User: The target is a type II toxin-antitoxin system RelE/ParE family toxin from unclassified Devosia.

Target sequence: MPLSVRHTNAARRDLRSIWSFIASDNPTAADGQMRRIAESVRHLASTPQMGRARDDLAPRLRSFPIGRYLVFFDFDATTLRVVRVIDSARHISSETFD

Starting minibinder: MKKKIKNKKEIMEAIIEFYLDWLDDISEEAKKNKKISKENKEALELMLEQFESQFAAPLEKNIEEAKKFIKKFKELLKQ

This is the structural model for those sequences.
């Protein structure tokens, strides 16, 4: 059975910022991006091991690419927790996850 | 408190779930601050425009539920 998906407040803010940025020029594309991210997260909830281990950034953290974005997440026996969704061109360090 | 949004997921697309979650937060923030911020009003206006656009193409079978949803958007914008 797939894991239940939860989002941190930071991840929710990330998604809203991505939507707003794209929607300012192309509202239909903004919706499309949110759908692609949601679909990929659903697949991760079925097979969270697909994510690349990122213990270099935070304990048990994993990442998965979705187009130009990286979804950062962790998981336990029941829940996949989306921690951040960040443009891969941005600087990302352990401070991002503190 | 917002389990009503979870119950609607089963019949809605991922974008509708995203909008509903955002609307809940905007509503709670507006109650706490007793007004809706300029940034939240701008987001609501863009979301409403997209929601109305997405329902313009589908068959009219769901139009009454779409109208109720759009009405809730517009009520939030007036705060």
């Amino acid at each position: 059975m797939p894991l239940s998906v939860r989002h941190t407040n930071a991840a929710r803010r990330d998604l809203r910022s991505i939507w707003s940025f794209i929607a300012s020029d192309n509202p239909t594309a903004a919706d499309g991006q949110m759908r692609r991210i949601a679909e990929s997260v659903r697949h991760l909830a079925s097979t969270p091991q697909m994510g690349r281990a990122r213990d270099d950034l935070a304990p048990r953290l994993r990442s998965f690419p979705i187009g130009r974005y990286l979804v950062f997440f962790d998981f336990d026996a029941t829940t996949l927790r989306v921690v951040r969704v960040i443009d891969s061109a941005r600087h990302i360090s352990s401070e991002t996850f503190d | 408190m917002k389990k009503k949004i979870k119950n609607k997921k089963e019949i809605m697309e991922a974008i509708i779930e995203f909008y509903l979650d955002w609307l809940d937060d905007i509503s709670e923030e507006a109650k706490k601050n007793k007004k809706i911020s300029k940034e939240n009003k701008e987001a609501l206006e863009l979301m409403l425009e997209q929601f109305e656009s997405q329902f313009a193409a589908p068959l009219e079978k769901n139009i009454e539920e779409a109208k109720k949803f759009i009405k809730k958007f517009k009520e939030l914008l007036k705060q």

All structures and binding changes discussed here are computational predictions, not experimental observations. What do the binder mutations I15V, W22F, N40L and Q54N do?

Expert: They are predicted to impair binding, so the starting design remains the incumbent, the best so far. Neither design has a reliable placement on the target, so contacts cannot explain the difference.

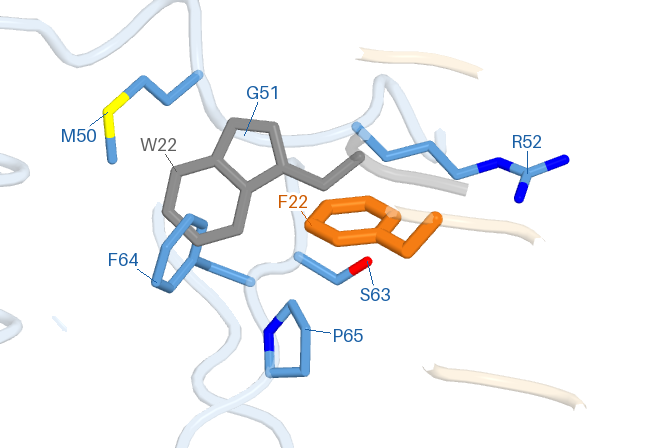
Binder W22F near target R52, F64 and P65 in an overlay, with the old side chain gray, the new one orange and target residues blue. Only one of the repeated predictions is pictured each time, with dashes for its possible hydrogen bonds; only those that persist from model to model count as bonds in the text.

User: What about I15E with D21W?

Expert: Computed binding goes down, and the incumbent stays. The binder's first helix gains a carboxylate at one position and loses one at another, but there is still no dependable complex to interpret.

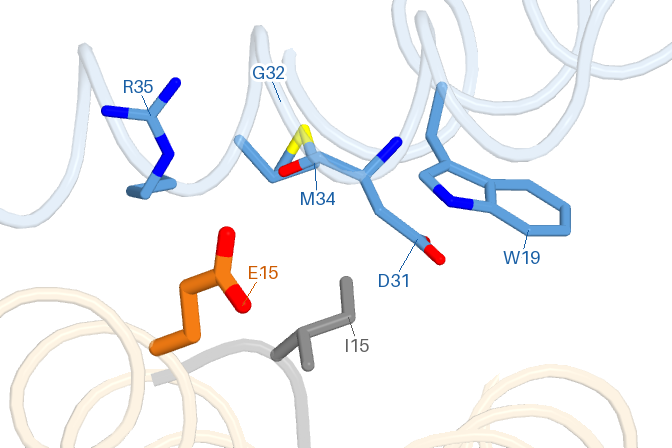
Binder I15E near target D31, M34 and R35.

User: And I15V, W22F and F55Y?

Expert: This variant is predicted to improve binding and becomes the incumbent. A defined interface appears: V15 rests against target D31, and F22 against target R16 and W19. On the second helix, Y55 touches D31 and hydrogen-bonds to it, which phenylalanine's side chain cannot do. The added hydroxyl plausibly helps, though its effect is not isolated.

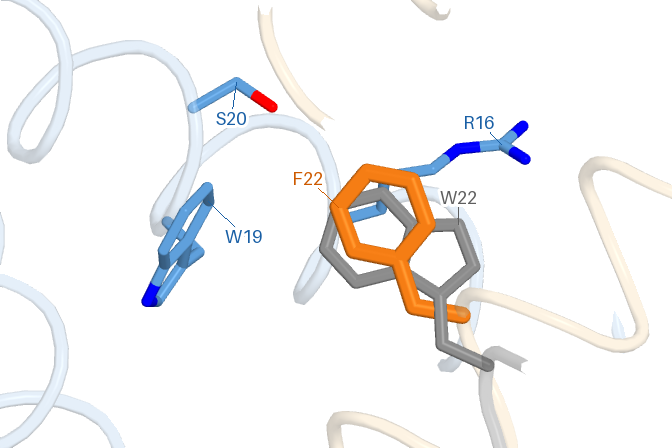
Binder W22F with target R16, W19 and S20.

User: From there, how do E10R, F18Y and E29H fare?

Expert: Predicted affinity is lower, so none is kept. The incumbent's E29 forms a salt bridge with target R16, while F18 nestles among target L15, R16, W19 and M34. Removing that charge or adding a hydroxyl to this largely nonpolar patch could hurt, but the variant's placement is uncertain.

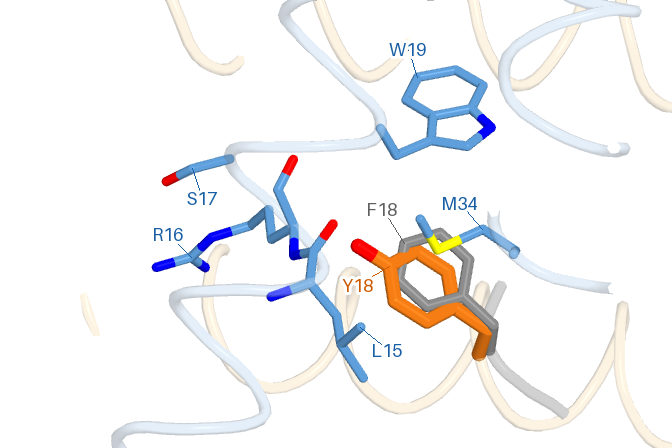
Binder F18Y overlaid near target L15, W19 and M34.

User: What happens with K4N, F22L and Q50F?

Expert: Computed binding goes down sharply, and the incumbent stands. No reliable complex emerges. Phenylalanine cannot reproduce Q50's hydrogen bonds to target T28 and D31, and leucine lacks the ring that F22 sets against target R16 and W19. Either loss could matter; K4 has no lasting contact to lose.

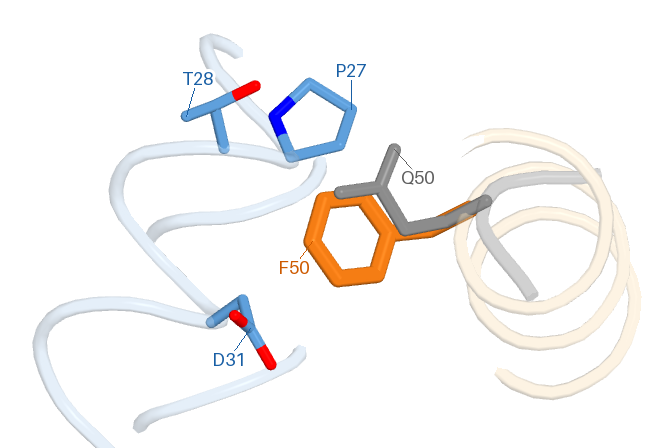
Binder Q50F with target P27, T28 and D31.

User: How about A14D, F18M and M47V?

Expert: They are predicted to diminish binding and are dropped. A14 only grazes target A38, whereas F18 covers the nonpolar patch and M47 meets target W19. Losing a ring and shortening a side chain may loosen that packing, though the new arrangement is unresolved.

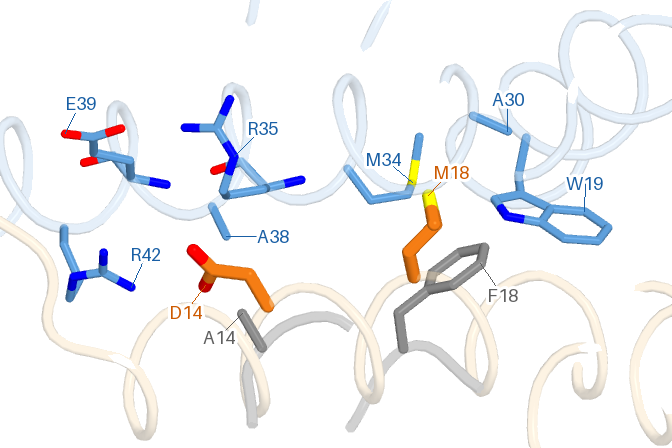
Binder F18M and A14D overlaid near target W19, M34 and A38.

User: What does D25Q do alone?

Expert: It is predicted to boost binding, giving a new incumbent. D25's salt bridge with target R12 gives way to Q25 lying against R12 and hydrogen-bonding to target R16, while binder D21 loses its R12 contact. The longer, neutral amide may fit better between the two arginines.

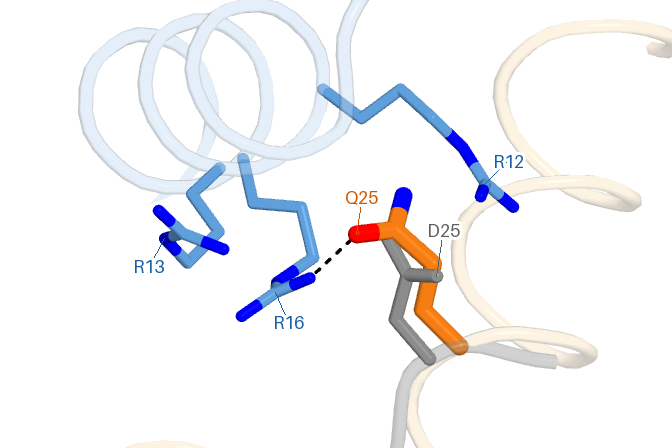
Binder D25Q with target R12, R13 and R16.

User: And F18L with Q25R?

Expert: Predicted affinity is lower, so F18 and Q25 stay. The binder docks differently, with L18 against target P65, R68, L70 and S88, and R25 near the like-charged target R52. A smaller side chain in the nonpolar patch and a positive charge facing target R12 and R16 may both disfavor the earlier site.

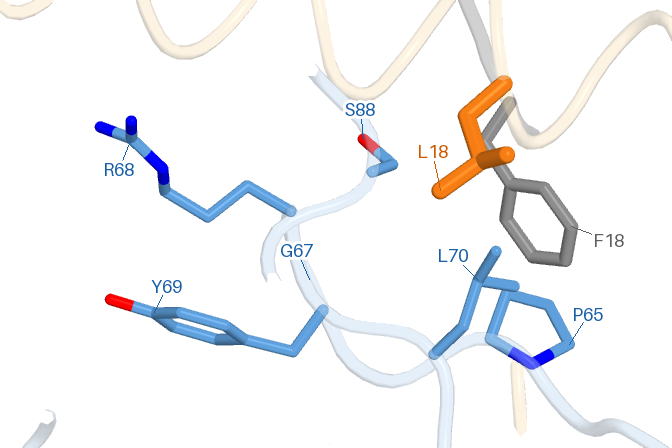
Binder F18L in an overlay with target P65, R68, L70 and S88.

User: What comes of K3T, F18W and M47I?

Expert: They are predicted to impair binding severely and are discarded. No trustworthy placement remains. K3 has no persistent target contact, so the likelier causes are tryptophan crowding F18's niche or branched isoleucine fitting target W19 less well than flexible methionine.

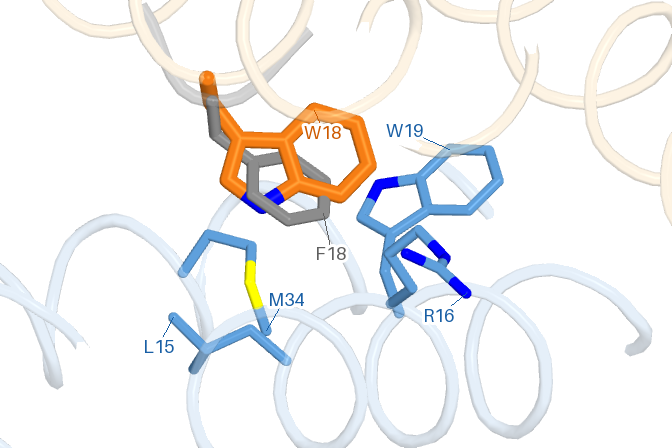
Binder F18W overlaid near target L15, R16, W19 and M34.

User: How do Y19F, F22Y and L46I compare?

Expert: Computed binding goes down, leaving the incumbent in place. The binder shifts: F19 brushes target F64, Y22 meets target R36 and I66, and I46 meets target R68. E29's salt bridge also disappears. Removing binder Y19's hydroxyl, which hydrogen-bonds to target D31, may release an anchor, but the mutations cannot be separated.

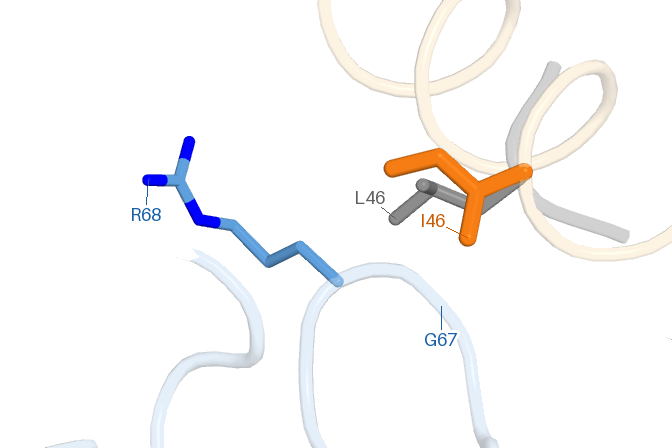
Binder L46I in an overlay with target G67 and R68.

User: What about M47A by itself?

Expert: Predicted affinity is far lower, so M47 stays. Methionine reaches from the second helix to target W19; with alanine, the binder has no well-defined position. This single mutation suggests that nonpolar contact with that tryptophan is central.

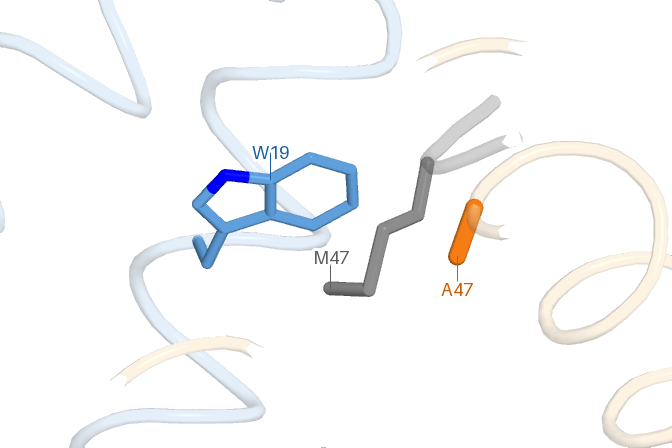
Binder M47A overlaid near target W19.

User: And K3E, A43N, Q50V and Y55F?

Expert: Together they are predicted to diminish binding greatly, and none carries forward. Q50 and Y55 both lose the groups that hydrogen-bond to target D31, which may explain why docking becomes uncertain. A43 only skims target W19 and S20, and K3 makes no regular contact.

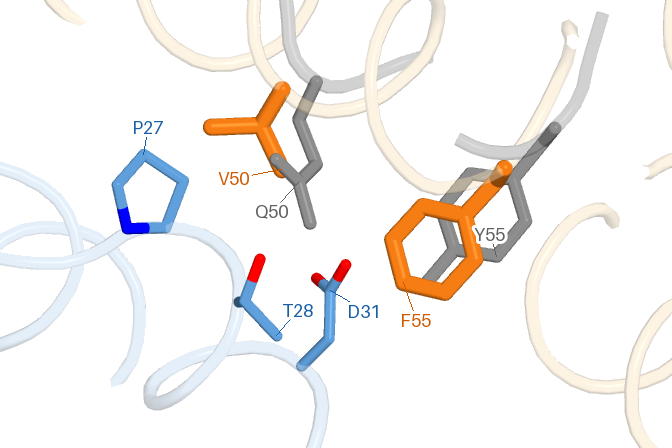
Binder Q50V and Y55F overlaid near target P27, T28 and D31.

User: What do M12D and A43L do?

Expert: Computed binding goes up, making this the incumbent. M12 has no stable partner, whereas D12 forms a salt bridge with target R35. L43 lies against target R16, W19 and S20, a surface alanine hardly reaches. Nearby, F22 gains contacts while F18 loses some. Charge pairing and fuller packing could both contribute.

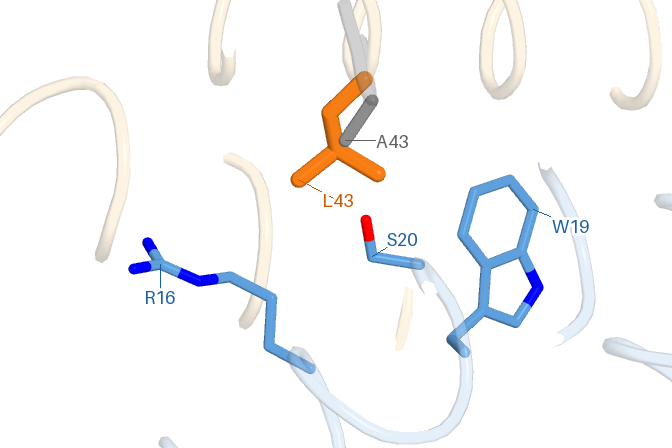
Binder A43L with target R16, W19 and S20.

User: How about V15Y with L46F?

Expert: Predicted affinity is much lower, and the incumbent holds. V15 sits against target D31 and R35, and L46 against target W19 and A23. Aromatic rings may be too bulky there, although no credible complex is available to show a clash.

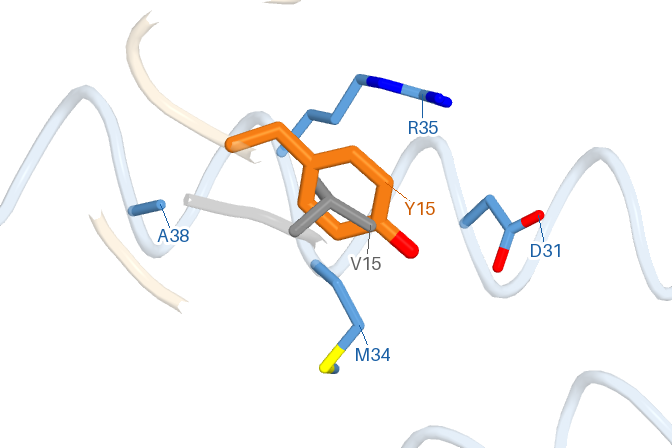
Binder V15Y with target D31, M34, R35 and A38.

User: What follows from D12N, L43Y and Q54H?

Expert: Computed binding goes down steeply, so they are set aside. N12 lacks the charge that pairs with target R35, and tyrosine may overfill L43's space; Q54 only grazes target T28. With the variant's placement unclear, these explanations are tentative.

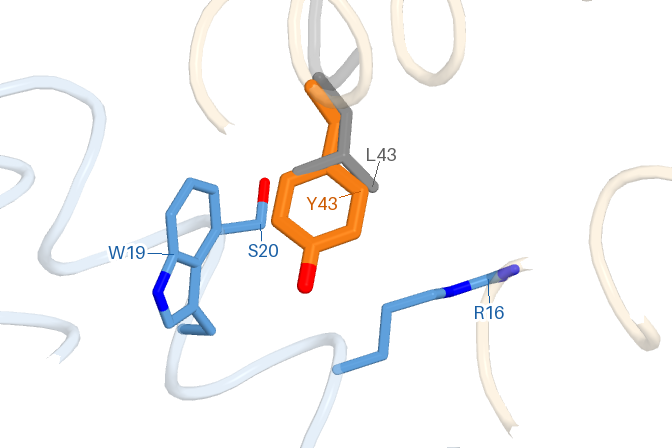
Binder L43Y overlaid near target R16, W19 and S20.

User: And I11Q, L46I, N62G and I63S?

Expert: Predicted affinity is higher, and this variant becomes the incumbent. Q11 touches target R35 as I11 does. I46 keeps target W19 and trades target A23 for P27, while L43 loses target R16. Binder loop positions 62 and 63 make no consistent contact before or after. These modest differences do not clearly explain the gain.

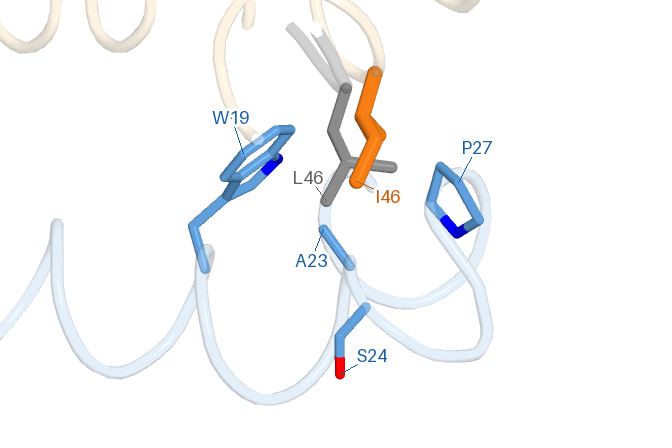
Binder L46I with target W19, A23, S24 and P27.

User: What about E29N, N33E and Q50R?

Expert: They are predicted to impair binding and are not kept. Salt bridges form from R50 to target D31 and from D21 to target R16, but E29's bridge to R16 disappears, as do Q25's contacts with target R12. Position 33 stays uninvolved. The losses may outweigh the new charge pairs.

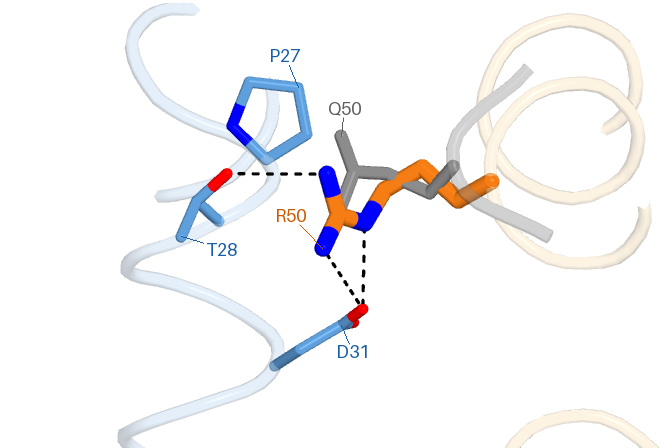
Binder Q50R with target P27, T28 and D31.

User: Which design is best overall, and what does this target want?

Expert: The best carries I11Q, M12D, I15V, W22F, D25Q, A43L, L46I, F55Y, N62G and I63S, and its predicted affinity is far higher than the starting design's.

Final sequence: MKKKIKNKKEQDEAVIEFYLDFLDQISEEAKKNKKISKENKELLEIMLEQFESQYAAPLEKGSEEAKKFIKKFKELLKQ

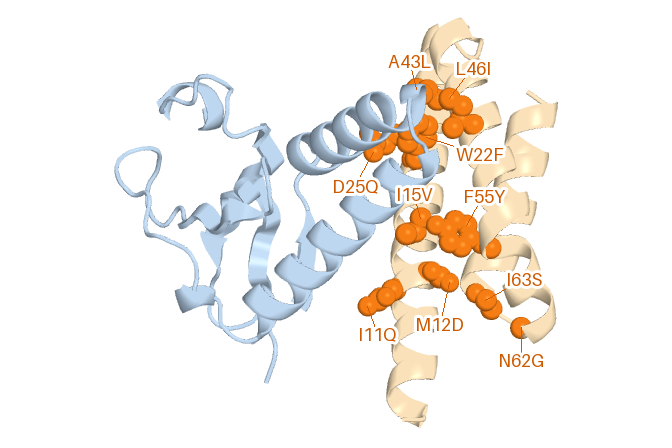
The final complex, with the target pale blue, the binder pale orange and side chains that differ from the start as orange spheres.

The predictions favor nonpolar packing around target W19: phenylalanines at binder positions 18 and 22, aliphatic side chains at 43 and 46, and methionine at 47. They favor hydrogen-bond donors facing target D31, supplied by binder Y19, Q50 and Y55, with compact V15 alongside. Binder acids D12, D21 and E29 pair with target R35, R12 and R16 respectively, although neutral glutamine is preferred to aspartate at 25.

The clearest thing to avoid is trimming M47 to alanine. Variants with combined mutations also argue, less directly, against replacing F18, removing the donors to target D31, neutralizing D12 or E29, and placing aromatic rings at binder positions 15, 43 or 46.